Editing an antibody Fv against a toxin from Alphaproteobacteria

The target, a toxin from Alphaproteobacteria or possibly one domain of it: MRRLLFTPAAQADLSDIWDYSAATWGVDQADLYIDAIRDVCLALADGRRPGLPVDVRAGYRKASAGSHMIYYREGGDHLAIVRILHGRQDTGRHLA

The starting antibody Fv: VH: QVQLQQSGPRLVRPSQTLSLTCAISGDSVSSSRSGWSWIRQSPSRGLEWLGRTYYFGSWYNDYAVSVKSRITVNPDTSRNQFTLQLNSVTPEDTALYYCARSNPFRGFGNFDYWGQGTLVTVSS VL: QSALTQPASVSGSPGQSITISCTGTSSDVGEDGSVTWYQQHPDKAPKVLLYYDKKRASGVSSRFSGSKSGNTASLTISGLQAEDQADYHCSSQTDSYTIVFGGGTKLTVL

Backbone model:
Amino acid sequence: MRRLLFTPAAQADLSDIWDYSAATWGVDQADLYIDAIRDVCLALADGRRPGLPVDVRAGYRKASAGSHMIYYREGGDHLAIVRILHGRQDTGRHLA
Amino acid sequence: QVQLQQSGPRLVRPSQTLSLTCAISGDSVSSSRSGWSWIRQSPSRGLEWLGRTYYFGSWYNDYAVSVKSRITVNPDTSRNQFTLQLNSVTPEDTALYYCARSNPFRGFGNFDYWGQGTLVTVSS
Amino acid sequence: QSALTQPASVSGSPGQSITISCTGTSSDVGEDGSVTWYQQHPDKAPKVLLYYDKKRASGVSSRFSGSKSGNTASLTISGLQAEDQADYHCSSQTDSYTIVFGGGTKLTVL
Repeated sequence: MRRLLFTPAAQADLSDIWDYSAATWGVDQADLYIDAIRDVCLALADGRRPGLPVDVRAGYRKASAGSHMIYYREGGDHLAIVRILHGRQDTGRHLA
Repeated sequence: QVQLQQSGPRLVRPSQTLSLTCAISGDSVSSSRSGWSWIRQSPSRGLEWLGRTYYFGSWYNDYAVSVKSRITVNPDTSRNQFTLQLNSVTPEDTALYYCARSNPFRGFGNFDYWGQGTLVTVSS
Repeated sequence: QSALTQPASVSGSPGQSITISCTGTSSDVGEDGSVTWYQQHPDKAPKVLLYYDKKRASGVSSRFSGSKSGNTASLTISGLQAEDQADYHCSSQTDSYTIVFGGGTKLTVL
């Protein structure tokens, strides 16, 4: 399994997702939702789930988790999560 | 609700191994929402992060460069605790040692729960 | 020496605002890093004030705010109170997943 790493921007995205989810549905549901996102990230790192290429940025791949899209890059021994953005967000603006 | 309880000797002789234990309640050492670190504090160096253990599909360790050759941080899932071993200590390792939790998804440097601290003196 | 540079001390009077700086590099404080600020009273463990440069931890007063410009992060405390007299530390997660701390700043409320 490749090591799963998060950039500072991706870590901040997760924090924002948790805060919104906790305010909207409560702490337990926020924790479960973050767990679901993490599980997709682990499946990507383990090769159990393929991602898709990102049209606006070469070298990036994406995969959905709940209402969010995970944007990542692959290395030989690691998978780096770069952003985790809501499905309605402009990918070009947030990945540029 | 999360509590970290430290234990271990307060006096260690030079060249020996410093061993401390941090028992966890209100969380699991194997939680993928948590990272488990040792941090020490001294008047001469201030706060110094030493290393961590955490579980993301596998167990990982990260160590500060300054101690990397001497340090081991291990989880103990059966007792829900984690340990510090610092080999070949010198009087410069005298410090107040803390264990601390972070949430990797809020930053590994966001230490939200701390143990009570253990003042370890290294002297003959 | 600490990896992040903070002033050794700052002081202010009740009701004033003060700012504490934390300077590092692009890989710890700047574009590729994130800063956490701690308050530490005597004989107590540090307590998180801010994380991700400017997000307040739960229960932290809005008098505490953070900013970052280039490779310098700043903690601003407005409306100083006697209870704000403490040590203040910055820390950062580097791009190699290590944690570095500043040397700490002693705040005296006159």

Binder residues carry the prefix H: or L: for the heavy or light chain, target residues have no prefix, and numbering is sequential along each chain. All structures, and every verdict on whether an edit strengthened, weakened or maintained binding, were computed rather than measured.

The site combined a strand with neighbouring helices. H:Phe105 lay against Phe6, Leu14, Ile34 and Arg38, a largely hydrophobic patch. Around it, salt bridges joined H:Arg33 to Asp31 and Asp35, L:Lys55 to Asp16 and Asp19, and H:Arg106 to Asp19. Along the strand, H:Tyr54, H:Tyr60 and H:Asp62 held Arg3, while L:Tyr97 met Leu5 and Phe6.

The first candidate, H:P104H, was predicted to bind more weakly than the start and was set aside. The backbone of this CDR-H3 proline had hydrogen-bonded to Gln11, whereas histidine only grazed that residue, and H:Arg52 now sat near the similarly charged Arg3. Proline restricts the backbone, so it may have helped shape the loop.

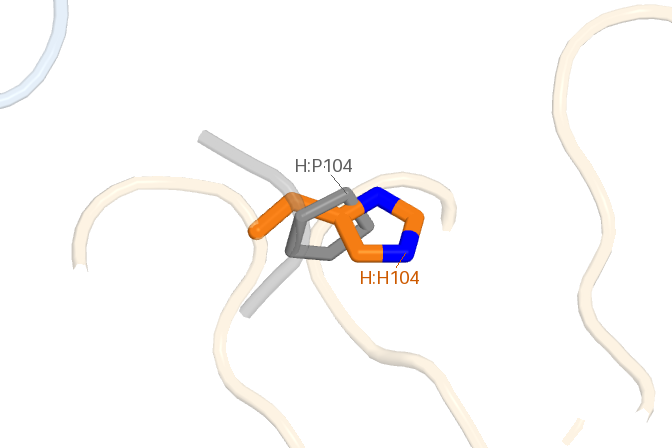
H:P104H, with no target residue near enough to draw; close-ups show the old side chain in gray, the new one in orange and any target residues in blue. Only one of the repeated predictions is pictured each time, with dashes for its possible hydrogen bonds; the text follows the consensus of the predictions, so the two can differ.

H:F108M was predicted to be beneficial and became the best design so far. Both phenylalanine and methionine only brushed Gln11 from this CDR-H3 position, so the flexible methionine probably acted by letting its neighbours settle differently. H:Phe56 reached Leu42, and backbone hydrogen bonds formed from H:Ser32 to Arg38 and from H:Phe105 to Ser15. In exchange, those two binder residues lost their packing on Arg38 and Leu14, respectively, and H:Pro104 lost its bond to Gln11.

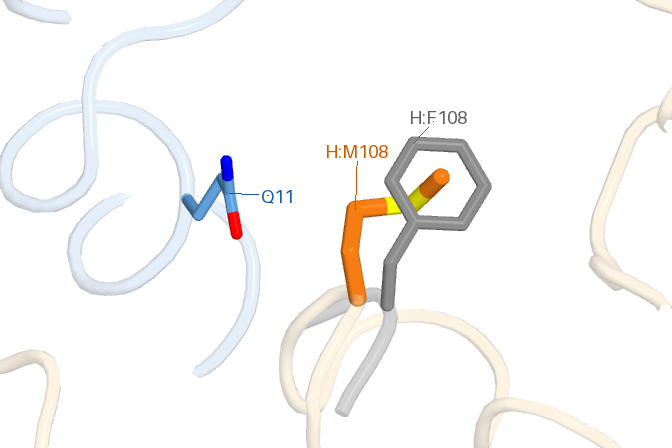
H:F108M beside target Gln11.

With L:D32N added, the design was predicted to bind much more weakly. The CDR-L1 aspartate had lightly touched Pro8 and Ala9, and asparagine touched only Pro8. Elsewhere, H:Phe105 and H:Arg106 lost hydrogen bonds to Ser15, while packing was both gained and lost. Removing the charge may have shifted the loops, but the local contacts did not explain so large a decline.

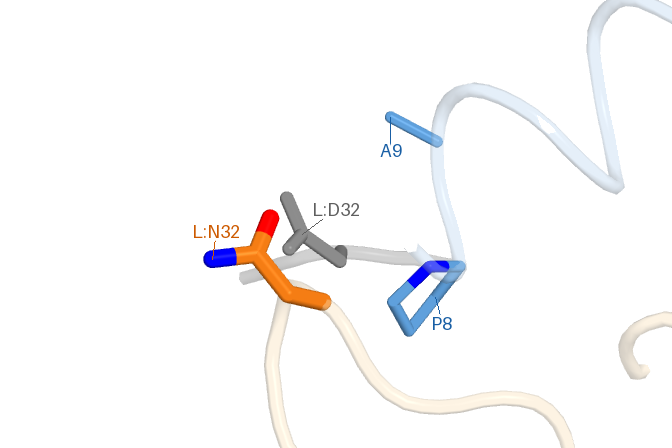
L:D32N with target Pro8 and Ala9.

H:R33N + H:R106N was predicted to be strongly deleterious, and the candidate could not be placed reliably on the target. H:Arg33 in CDR-H1 had paired with Asp31 and Asp35, while H:Arg106 in CDR-H3 had paired with Asp19 and hydrogen-bonded to Ser15. Short, neutral asparagine cannot form salt bridges, a plausible cause, although neither edit could be blamed separately.

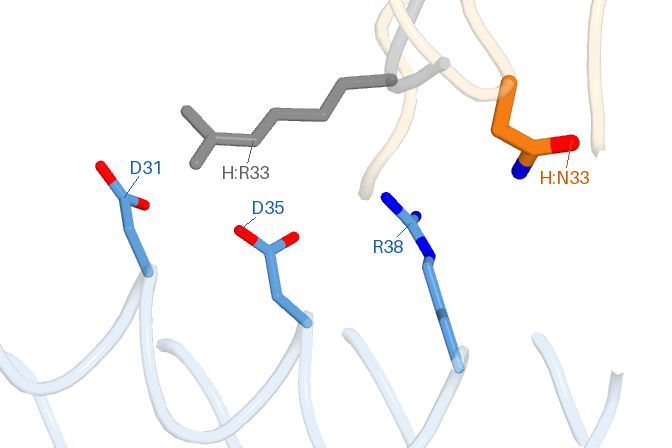
H:R33N with target Asp31, Asp35 and Arg38.

The candidate H:G57S + L:Y97F was predicted to bind far more weakly than the best design so far. In CDR-H2, serine skimmed Met1 and Leu42 just as glycine had. In CDR-L3, phenylalanine still rested on Leu5 but lacked the hydroxyl that had bonded to the Phe6 backbone, and L:Ser34 lost its packing against Pro8. The missing bond need not have been the cause, since replacing glycine can also strain a loop.

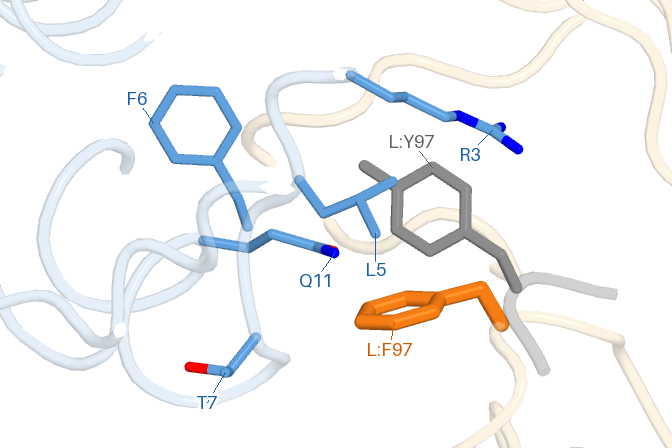
L:Y97F with target Arg3, Leu5, Phe6, Thr7 and Gln11.

For H:G107F + L:K55Y, the prediction was much weaker binding, with no dependable arrangement of the complex. H:Gly107 in CDR-H3 had made only glancing contact with Gln11, and there may have been no room for a ring. In CDR-L2, tyrosine removed the positive charge that had paired L:Lys55 with Asp16. Either edit could have been responsible.

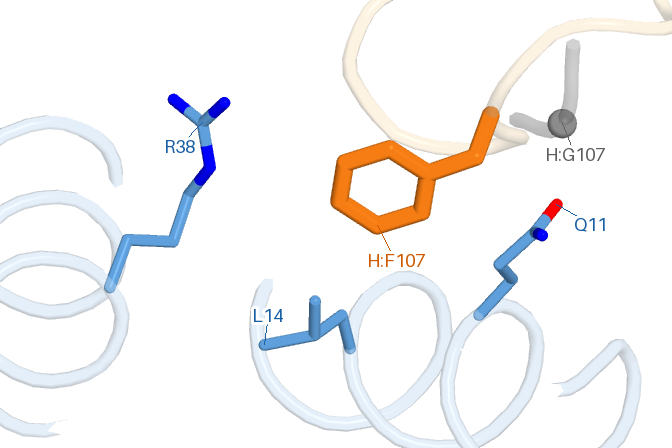
H:G107F laid onto the earlier design's pose, with target Gln11, Leu14 and Arg38.

L:G33L + L:Y97L was predicted to be highly deleterious. L:Gly33 in CDR-L1 had sat at the edge of Pro8, and L:Tyr97 had engaged Leu5 and the Phe6 backbone. The new complex was too uncertain to read contacts from, but leucine could have crowded the first position or fitted the strand poorly at the second, having neither a flat ring nor a hydroxyl.

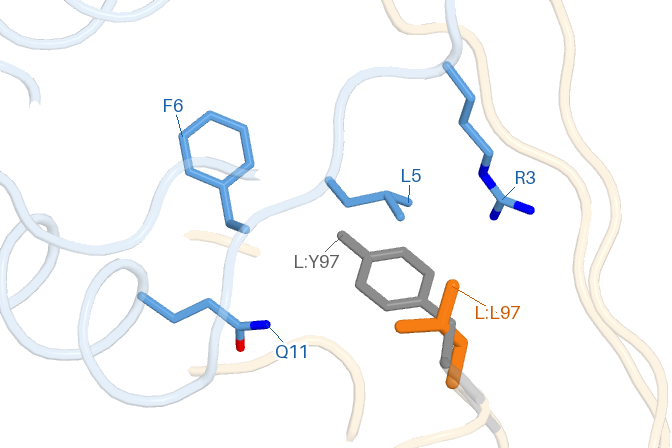
L:Y97L with target Arg3, Leu5, Phe6 and Gln11.

Next came H:R33K + L:Y97W, predicted to bind much more weakly and left without a trustworthy placement. Lysine kept the charge that had served Asp31 and Asp35, but not arginine's broad, hydrogen-bonding guanidinium group. Tryptophan offered Leu5 an aromatic surface, but a bulkier one with no hydroxyl for Phe6. Preserving the general chemical class was apparently insufficient at one or both positions.

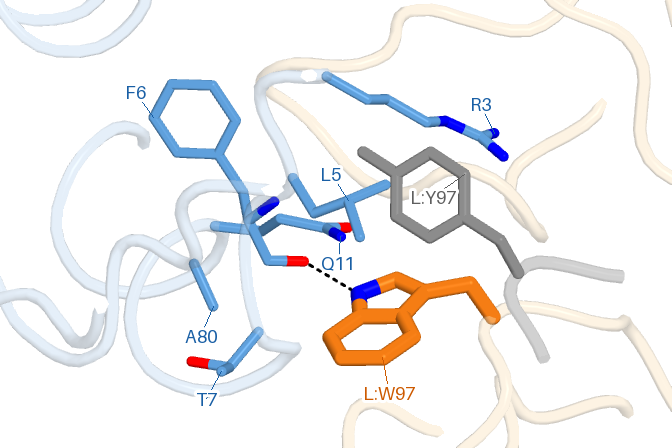
L:Y97W among target residues including Arg3, Leu5, Phe6 and Ala80.

H:F105S was predicted to be deleterious. In the best design so far, this CDR-H3 phenylalanine lay against Trp18 and Ile34, with its backbone bonded to Ser15. Serine made only faint contacts across the patch, and H:Arg106 lost its bond to Ser15. Reduced hydrophobic cover from this version of the loop probably outweighed the new links from L:Lys55 to Ser15 and Asp19. H:F108M remained the only edit carried forward.

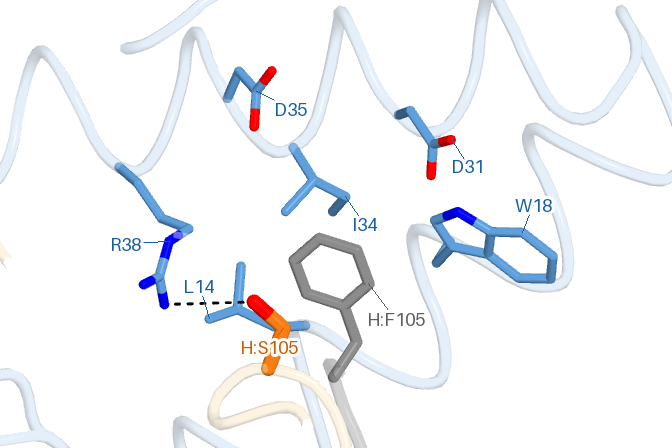
H:F105S among target residues including Leu14, Trp18, Ile34 and Arg38.

The candidate H:F56L + L:Y51S was predicted to bind more tightly, and both edits joined H:F108M in the best design so far. In CDR-H2, leucine kept phenylalanine's contacts with Leu4 and Arg38 but gave up Phe6 and Leu42. The light-chain framework tyrosine had scarcely reached Ser15 and Asp19, and serine made no lasting contact. Meanwhile, H:Phe105 settled against Phe6 and H:Ser32 against Arg38, although hydrogen bonds to Ser15 and Arg38 were lost and H:Arg33 approached the positive Arg38. Smaller side chains may have allowed better seating, but neither edit was tested alone.

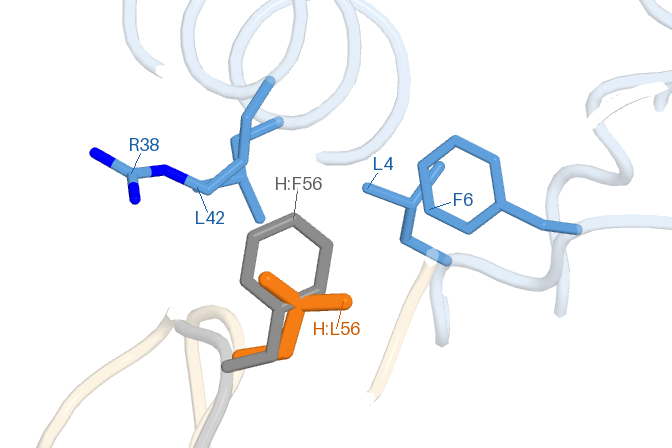
H:F56L with target Leu4, Phe6, Arg38 and Leu42.

H:R106Y + L:S34I was predicted to be neutral and was not kept. By now H:Arg106 lay against Leu14 and Trp18 without a salt bridge, and tyrosine instead covered Gln11, Leu14, Ser15 and Ile34. In CDR-L1, isoleucine pressed against Pro8 and Gln11, where serine had only grazed Pro8. The extra packing may have been offset by lost hydrogen bonds, from the H:Met108 backbone to Gln11 and from L:Lys55 to the Ser15 backbone.

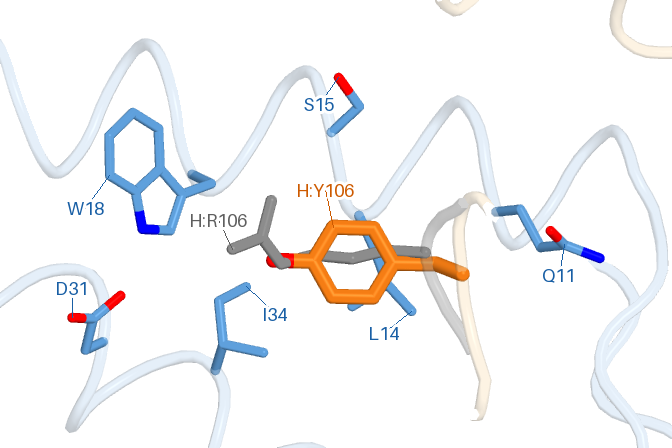
H:R106Y among target residues including Gln11, Leu14, Ser15, Trp18 and Ile34.

L:T98L left predicted binding about the same and was not carried forward. Neither threonine nor leucine made sustained contact with the target from this CDR-L3 position. The adjacent L:Tyr97 lost its hydrogen bond to the Phe6 backbone, suggesting that this bond was dispensable here.

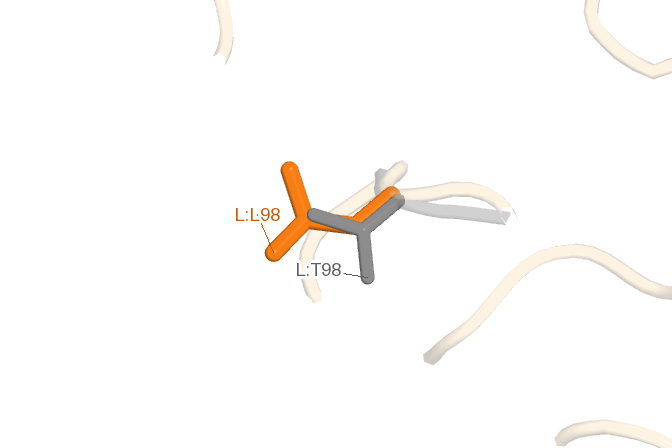
L:T98L, with no target residue near enough to draw.

With H:S32I, the design was predicted to bind more weakly. Serine and isoleucine both rested against Arg38 from CDR-H1, and H:Arg106 gained packing on Ser15, so the contacts offered no clear explanation. A branched, nonpolar side chain may have suited this charged edge less well than a small polar one.

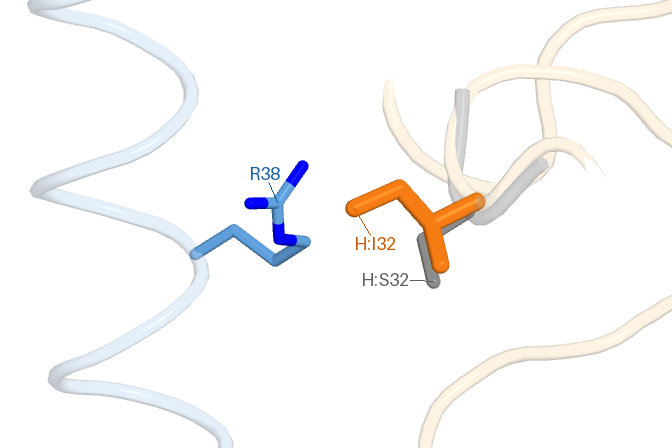
H:S32I beside target Arg38.

H:Y54W + L:K55S was predicted to be strongly deleterious and yielded no reliable complex. H:Tyr54 in CDR-H2 had hydrogen-bonded to Arg3, while L:Lys55 had bonded to the side chain and backbone of Ser15 and paired with Asp16 and Asp19. Tryptophan lacks tyrosine's hydroxyl, and serine lacks lysine's reach and charge, so polar contacts may have failed in both regions.

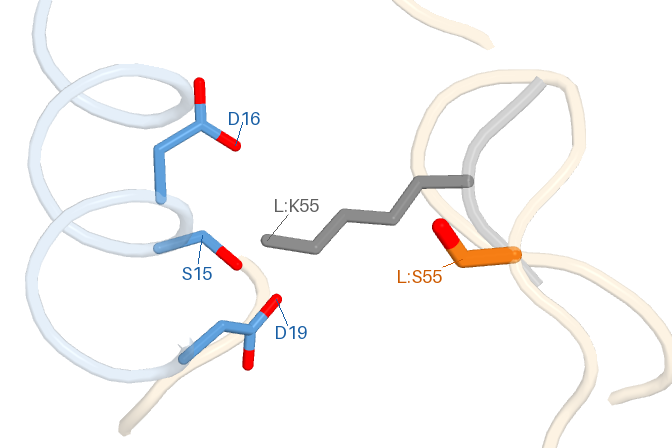
L:K55S with target Ser15, Asp16 and Asp19.

The candidate H:F105G + H:R106L was predicted to bind about as tightly as the best design so far, which was retained. Glycine gave up the ring's packing on Phe6, Leu14, Ile34 and Arg38, leaving only light contacts. Leucine lay against Leu14 and Ser15, where arginine had met Leu14 and Trp18, and the hydrogen bonds from H:Met108 to Gln11 and L:Tyr97 to Phe6 disappeared. The contacts did not explain this tolerance, though a more flexible loop bearing a hydrophobic leucine might have compensated in a way H:F105S could not.

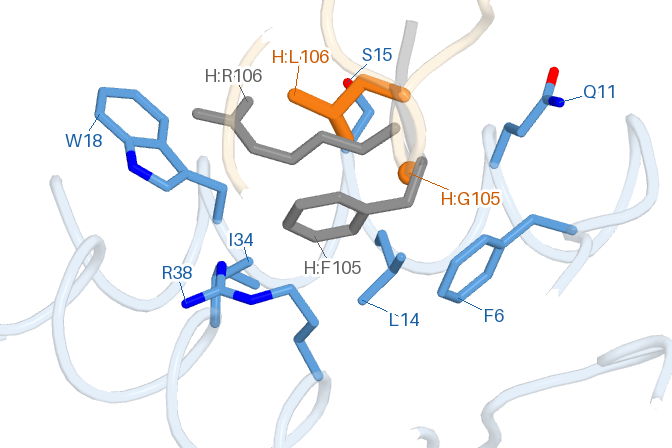
H:F105G + H:R106L among target residues including Phe6, Leu14, Ser15, Trp18 and Ile34.

The best design overall carried H:F56L + H:F108M + L:Y51S. It was predicted to bind much more tightly than the start, and its interface was modelled with confidence.

Its sequence: VH: QVQLQQSGPRLVRPSQTLSLTCAISGDSVSSSRSGWSWIRQSPSRGLEWLGRTYYLGSWYNDYAVSVKSRITVNPDTSRNQFTLQLNSVTPEDTALYYCARSNPFRGMGNFDYWGQGTLVTVSS VL: QSALTQPASVSGSPGQSITISCTGTSSDVGEDGSVTWYQQHPDKAPKVLLSYDKKRASGVSSRFSGSKSGNTASLTISGLQAEDQADYHCSSQTDSYTIVFGGGTKLTVL

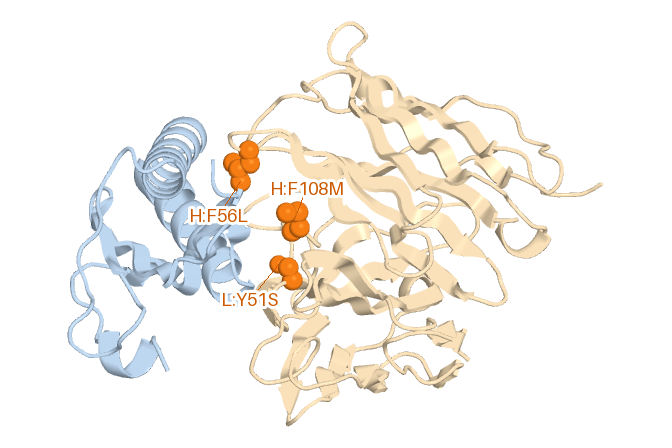
The whole final complex, with the target in pale blue, the binder in pale orange and side chains that differ from the start as orange spheres.

Against this target, the predictions favored a hydrophobic centre bordered by matched charges. H:Phe105 covered Phe6, Leu14, Ile34 and Arg38, with the medium-sized H:Leu56 against Leu4 and Arg38. Long, positive side chains at H:Arg33 and L:Lys55 met the acidic pairs Asp31 and Asp35, and Asp16 and Asp19. H:Tyr54, H:Tyr60 and H:Asp62 gave Arg3 a hydroxyl, a ring and a countercharge, while L:Tyr97 lined the strand and L:Tyr52 and L:Gln93 engaged Gln11. At the margins, the preferred design had the flexible H:Met108 and, in company with H:Leu56, the small L:Ser51.

The predictions argued against H:P104H, L:D32N, H:S32I and H:F105S individually. They also disfavored every candidate that replaced H:Arg33, H:Tyr54, L:Lys55 or L:Tyr97, or enlarged a loop glycine, although all that evidence came from paired edits. They left room for variation at L:Thr98 and, in combination, at H:Phe105 and H:Arg106, where the tolerated candidates kept an aromatic or aliphatic side chain against Leu14.